# A nanobody interface with a Planctomycetia plasmid stabilization system protein

## The starting complex

The starting design was a 116-residue nanobody directed against a plasmid stabilization system protein from Planctomycetia. All structures and binding outcomes described here were computed, and none was measured experimentally.

Target sequence: MPNSICIRPRARLDIVELAVFLGERNAELADRFLNACESTFQLLADSPGIGGAYPTTDQRLENLSVFRVSGFPNHVLFYYRRPQEIEIVRVLHGARDIDFILPET

Starting nanobody, numbered sequentially along the chain: EVQLVESGGGLVQAGGSLRLSCAASGSTSLLLRTGWYRQAPGKQRVVVASIAALGGTKYSNSVKGRFTISRDNAKNTVYLQMNSLKPEDTAVYYCWLLKMSGVNYWGQGTQVTVSS

Folding the sequences together gives this model.
């Protein structure tokens, strides 16, 4: 069975917020970013193992994987590999740190 | 490619201190997070401390208040200052570096032995 893509509501907000920010700098960047996210989600659904492990002391982040948004090397995608599913947790500019962004377990 | 070389391990009495260094060679651009994990005999590897590209630090509960991680960006070197060492801190300590691409790099490890 092919993997499905599940995007957490907060990750959807991440994507919108980043697209708005990029669009303020260059209107065409917003569209390219949204397309890049979709392409990257499909790539991860096809090949879920291509991301790297996120080493952490935080139990909320156990087994979390990391990959870049295609064409946007400063934008990091955090995801879990679930049975027959890729769960997108957050999409962040690399200057932000998921360990400090998640307020709860 | 990135190569990580650890140094500073050794034998120390309980209550003593050691400073580990991890020198990175190669490009560390697009660094997401770097840090240390340790593996005691017969145990799984656990993350001990880490530091984000902008300087935010995280520590395991077992080392909070005793260990301090820091990074010298000019030298591409990360340090782990280990104070008030306990026999339970005995382990091989490994440096690691994670890039935003998801690529992880690992050092070969340095032995820390704390005698009672």
């Amino acid at each position: 069975m092919p993997n499905s893509i599940c995007i957490r509501p907060r990750a959807r907000l991440d994507i919108v917020e980043l697209a708005v920010f990029l669009g303020e700098r260059n209107a065409e960047l917003a569209d390219r970013f949204l397309n890049a996210c979709e392409s990257t989600f499909q790539l991860l659904a096809d090949s879920p193992g291509i991301g790297g492990a996120y080493p952490t002391t935080d139990q909320r982040l156990e087994n979390l994987s990391v990959f870049r948004v295609s064409g946007f090397p400063n934008h990091v995608l955090f995801y879990y590999r679930r049975p027959q599913e890729i769960e997108i947790v957050r999409v962040l500019h690399g200057a932000r740190d998921i360990d400090f962004i998640l307020p709860e377990t | 490619e990135v190569q990580l070389v650890e140094s500073g391990g050794g034998l120390v009495q309980a209550g003593g201190s050691l400073r580990l260094s991890c020198a990175a060679s190669g490009s560390t651009s697009l660094l997401l997070r770097t840090g240390w994990y340790r593996q005691a005999p017969g145990k799984q590897r656990v993350v001990v401390a880490s530091i984000a590209a902008l300087g935010g630090t995280k520590y395991s509960n077992s080392v909070k208040g005793r260990f301090t991680i820091s990074r010298d960006n000019a030298k591409n070197t990360v340090y782990l200052q280990m104070n008030s060492l306990k026999p339970e801190d005995t382990a091989v300590y490994y440096c690691w570096l994670l890039k935003m691409s998801g690529v992880n790099y690992w050092g070969q490890g340095t032995q820390v032995t704390v005698s009672s």

The nanobody lay across several target loops and the adjoining strands. In CDR1, L32 rested on target Y54, V66, V76 and F78, while R33 met Y54 and formed salt bridges with D97 and D99. CDR2 reached target A95, D97, D99 and F100, and framework V47 covered target P55 to T57. CDR3 contacted the target's G52 to P55 stretch and, through M100, its N74, V76 and G94. Each variant was compared with the parent sequence, the best design up to that point.

## The edges of CDR1 and CDR3

The first variant combined L to Y at position 30 with N to I at position 104, and the modelled interface improved. In CDR1, leucine had only grazed target P73 and N74, whereas the broader tyrosine lay against both. In CDR3, isoleucine traded a hydrogen bond to the target's A53 backbone for nonpolar contact with P55. Either edit could have supplied the gain, and both were carried forward.

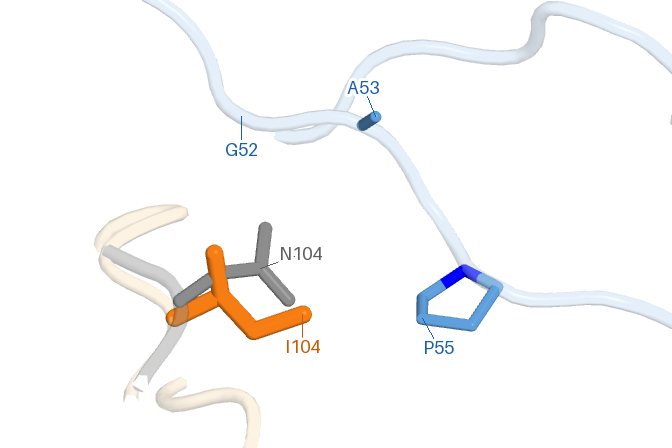
N to I at position 104 near target G52, A53 and P55, with the old side chain gray, the new one orange and target residues blue. Each close-up shows one of several predicted models, with close polar atoms joined by dashes; only those that persist from model to model count as bonds in the text.

Pairing L to A at position 54 (CDR2) with S to Y at position 101 (CDR3) was predicted to be severely damaging. The leucine had rested on target A95, and the serine had skimmed V66, F67 and R68. The variant could not be placed reliably, so lost packing and added bulk both remained possible causes.

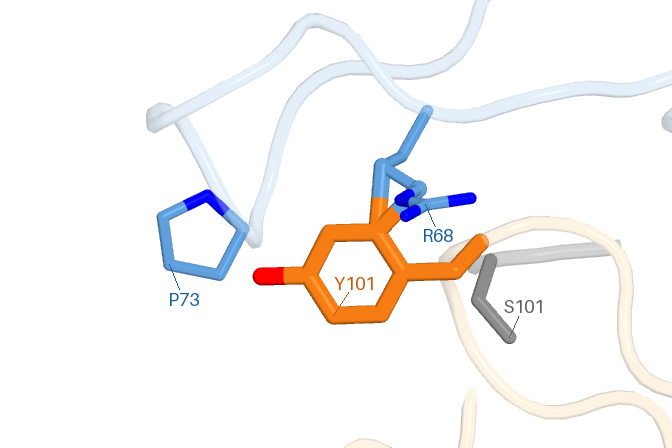
S to Y at position 101, with target R68 and P73.

G to S at position 102 was expected to reduce affinity sharply. This CDR3 glycine lay in slight contact with target G52 and V66, and serine left no dependable binding arrangement. The loop may need the close approach or unusual backbone angles that glycine allows.

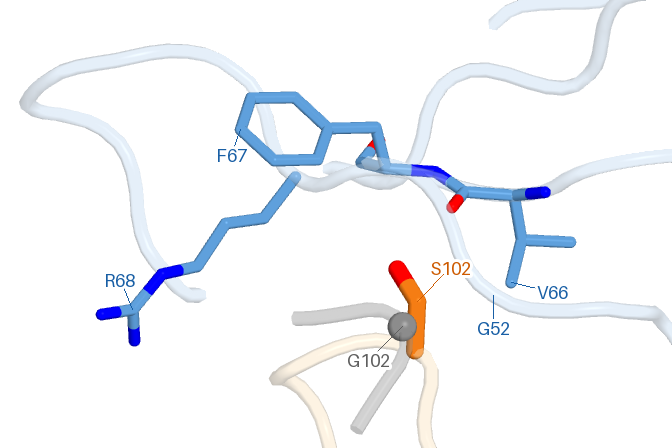
G to S at position 102, with target G52, V66, F67 and R68.

With Y to W at position 30 and R to W at position 33, the modelled interface deteriorated greatly, and the complex became uncertain. Tryptophan cannot reproduce the arginine's salt bridges to target D97 and D99, although a larger ring beside target P73 and N74 may also have fitted poorly.

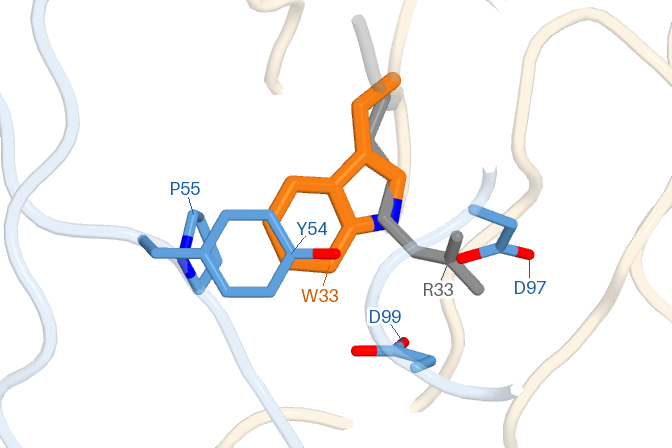
R to W at position 33, laid onto the parent's pose, with target Y54, P55, D97 and D99.

S to L at position 101, made alone, was predicted to be highly damaging. No reliable placement was found, suggesting that a bulky nonpolar group did not suit the serine's place beside target V66 to R68.

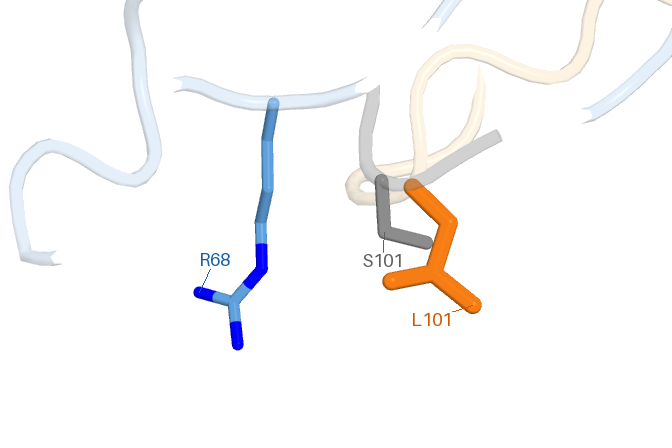
S to L at position 101 beside target R68.

## CDR2 and the neighbouring CDR1 contacts

K to E at position 58, together with Y to H at position 59, was expected to enhance affinity. The CDR2 lysine had leaned on target D99 and F100. Glutamate instead lay against T56 and T57, hydrogen bonding to both and to the backbone of T57 and D58. Threonine hydroxyls and backbone amides are good partners for a carboxylate. Position 59 remained marginal to target T57, so glutamate was the likelier contributor, though it was not tested alone.

Elsewhere, binder L32 gained contact with target I98, binder R33 lost its salt bridge to D97, and binder I104 left P55. Both edits entered the parent sequence.

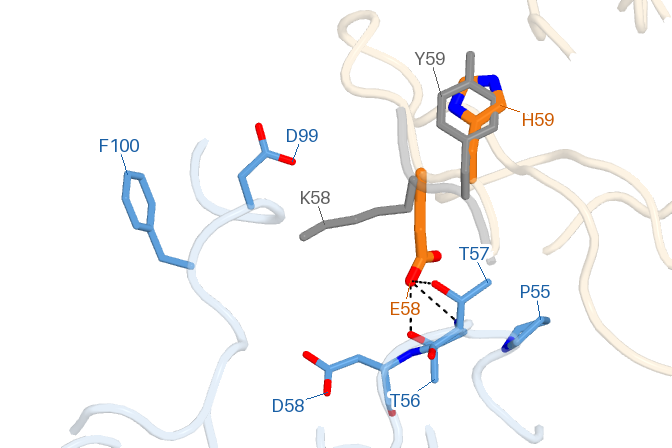
K to E at position 58 and Y to H at position 59, with target P55 to D58, D99 and F100.

The modelled interface deteriorated markedly with R to T at position 33 and L to F at position 54. The arginine had lain along target Y54, and the leucine against A95 and R96. Threonine lacks arginine's reach and charge, and phenylalanine is more rigid than leucine, but without a credible complex neither edit could be singled out.

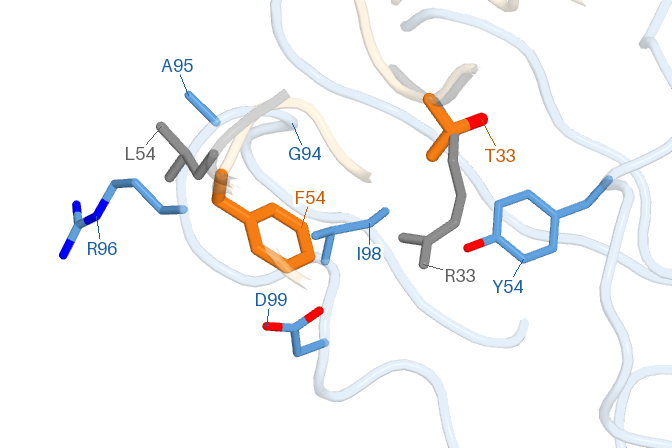
L to F at position 54 and R to T at position 33, laid onto the parent's pose, with target Y54, G94 to R96, I98 and D99.

L to K at position 32 was expected to reduce affinity greatly. This CDR1 leucine sat among target V66, V76 and I98, and the lysine variant had no convincing position on the target. Burying a charge in that hydrophobic patch was probably too costly.

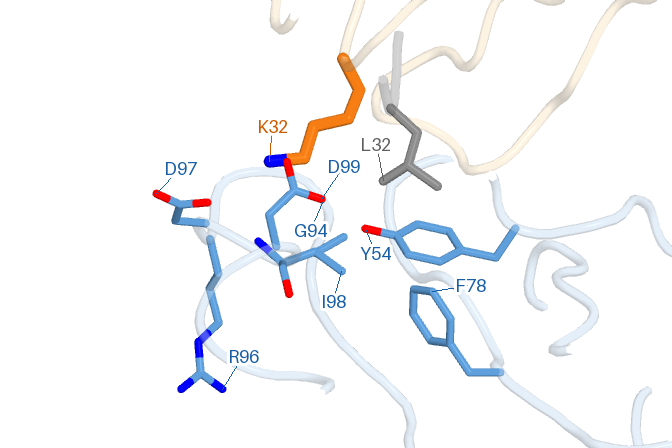
L to K at position 32, with target Y54, F78, G94 and R96 to D99.

## CDR3 and the flanking loops

S to T at position 101 was predicted to be damaging, though less so than leucine. Threonine kept a hydroxyl and pressed against target R68, which serine had only brushed. The closer contact brought no benefit, perhaps because branching disturbed the loop.

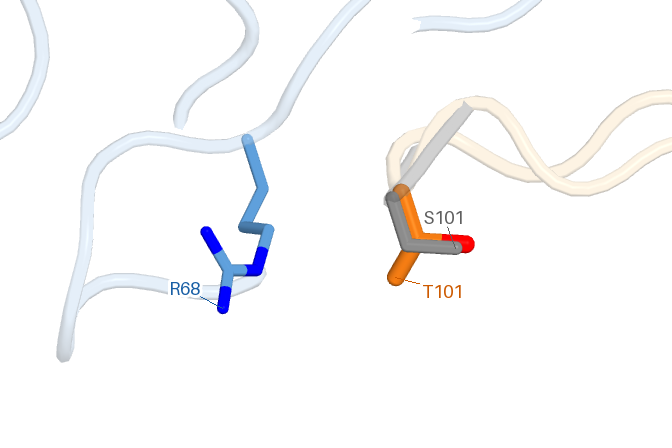
S to T at position 101 beside target R68.

Combining L to F at position 54 with L to S at position 98 made the modelled interface deteriorate severely. Serine removed the CDR3 side chain that had covered target Y54, while phenylalanine again replaced the leucine beside A95 and R96. The complex was unresolved, and the two effects could not be separated.

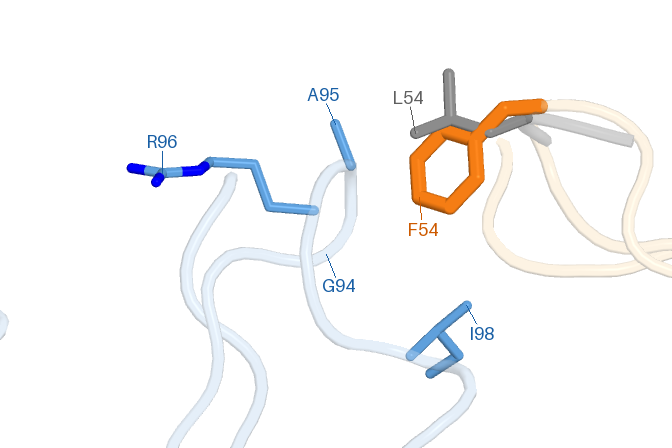
L to F at position 54, laid onto the parent's pose, with target G94, A95, R96 and I98.

For Y to N at position 30, a large reduction in affinity was expected. Asparagine hydrogen bonded to target N74 but gave up the tyrosine's packing against P73 and N74. An exposed hydrogen bond competes with water and apparently could not replace the ring.

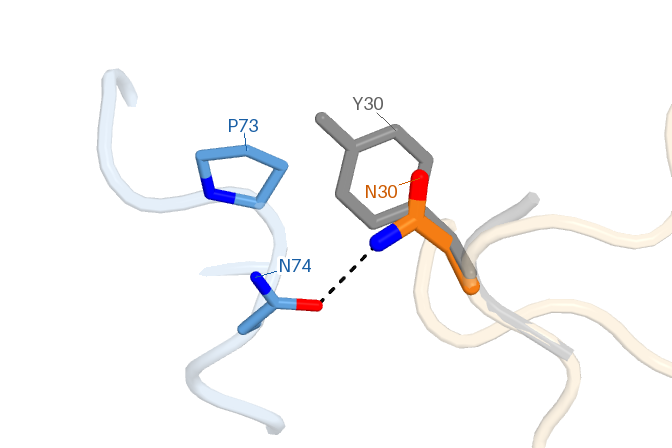
Y to N at position 30, with target P73 and N74.

A to F at position 52 with M to L at position 100 was predicted to be very damaging, leaving the binding arrangement uncertain. The CDR2 alanine had scarcely reached target I98, while the CDR3 methionine had stretched across N74, V76 and G94. Crowding by the ring or the shorter reach of leucine could have been responsible.

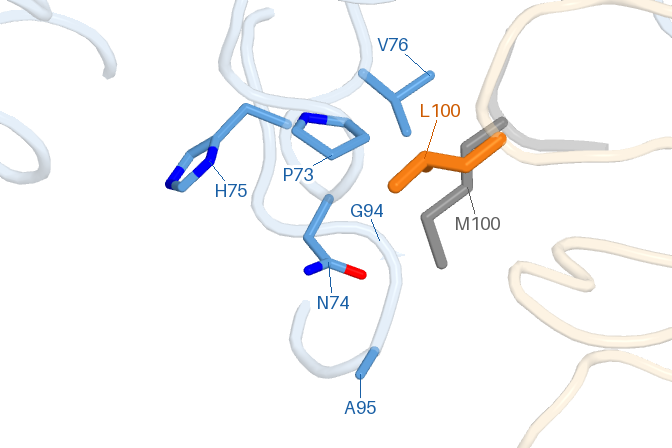
M to L at position 100, laid onto the parent's pose, with target P73 to V76, G94 and A95.

The modelled interface also deteriorated steeply with A to G at position 52 and S to V at position 101. Glycine lost the alanine's faint contact with target I98. Valine met target R68 as threonine had, but without a hydroxyl. Either the lost polarity or a more flexible CDR2 might explain why this variant fared worse than threonine alone.

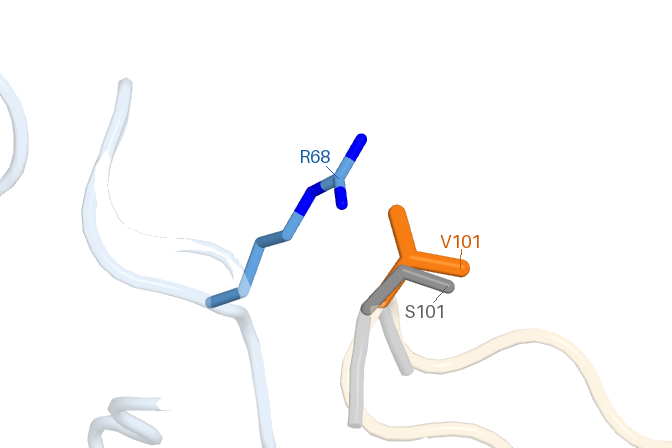
S to V at position 101 beside target R68.

L to F at position 32 plus S to A at position 101 was expected to reduce affinity substantially, and no trustworthy complex emerged. The ring may have overfilled the patch at target V66, V76 and I98. Alanine added no bulk near R68, but the serine's hydroxyl may have been missed.

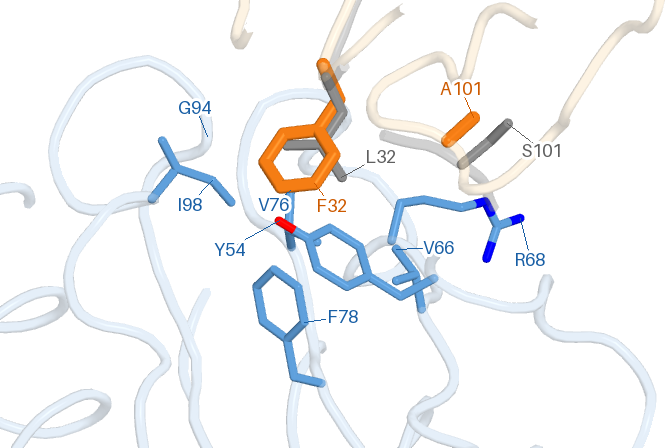
L to F at position 32 and S to A at position 101, laid onto the parent's pose, with target Y54, V66, R68, V76, F78, G94 and I98.

L to F at position 98 was predicted to be advantageous. Leucine had contacted target Y54, whereas phenylalanine spread over G52, A53, Y54, P55 and V66, a largely nonpolar surface suited to a flat ring. This apparently outweighed some losses. Binder Y37 left target P55, and binder E58 lost its packing on target T57 and its hydrogen bond to the D58 backbone, while coming near the like-charged D99. The edit was retained.

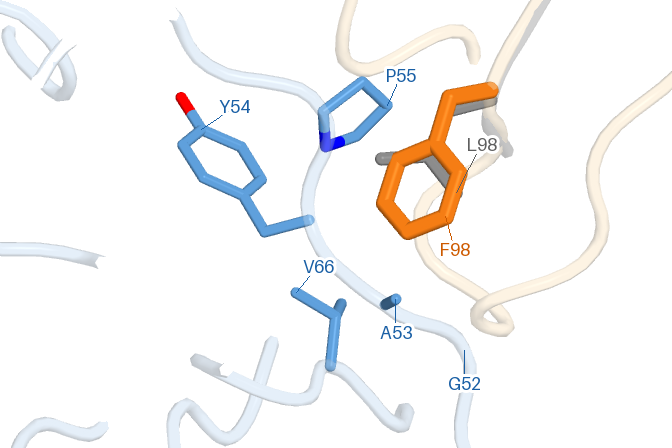
L to F at position 98, with target G52 to P55 and V66.

Y to M at position 30 was predicted to be strongly damaging. Methionine still reached target N74 but not P73, and a new contact between binder M100 and target A95 did not compensate. As with asparagine, losing the ring against the proline was the likely cause.

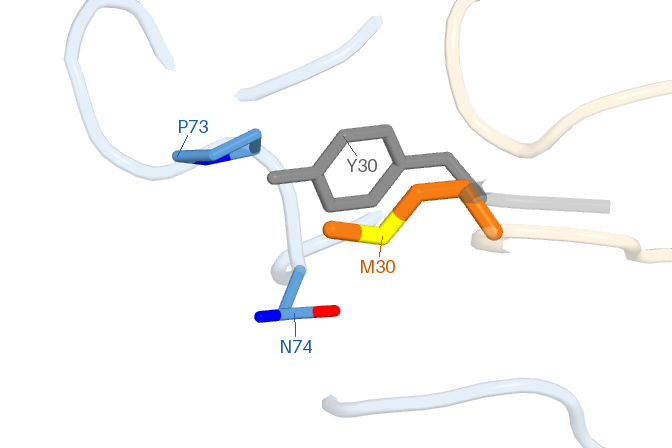
Y to M at position 30, with target P73 and N74.

## The resulting interface

The best design carried Y30, E58, H59, F98 and I104. Its interface was modelled with confidence, and its predicted binding was far better than that of the starting nanobody.

Final sequence: EVQLVESGGGLVQAGGSLRLSCAASGSTSYLLRTGWYRQAPGKQRVVVASIAALGGTEHSNSVKGRFTISRDNAKNTVYLQMNSLKPEDTAVYYCWLFKMSGVIYWGQGTQVTVSS

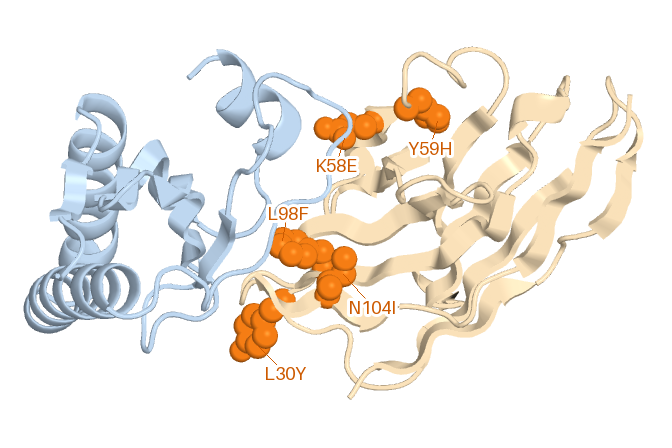
The final complex, with the target pale blue, the binder pale orange and side chains that differ from the start as orange spheres.

The predictions favored a nonpolar centre, with binder F98 across target G52 to P55 and V66, L32 against target Y54, F78, A95 and I98, and Y30 against target P73 and N74. Around it, they supported binder E58 hydrogen bonding to target T56 and T57, and R33 meeting target Y54 and D99. Binder L54 and M100 were best left as flexible nonpolar side chains, although edits there and at positions 33 and 58 were only tested in pairs. Binder V47 and W96 covered target P55 and were never varied.

The predictions argued against lysine at binder position 32, replacing the tyrosine at 30 with asparagine or methionine, and exchanging the small S101 and G102 for larger residues.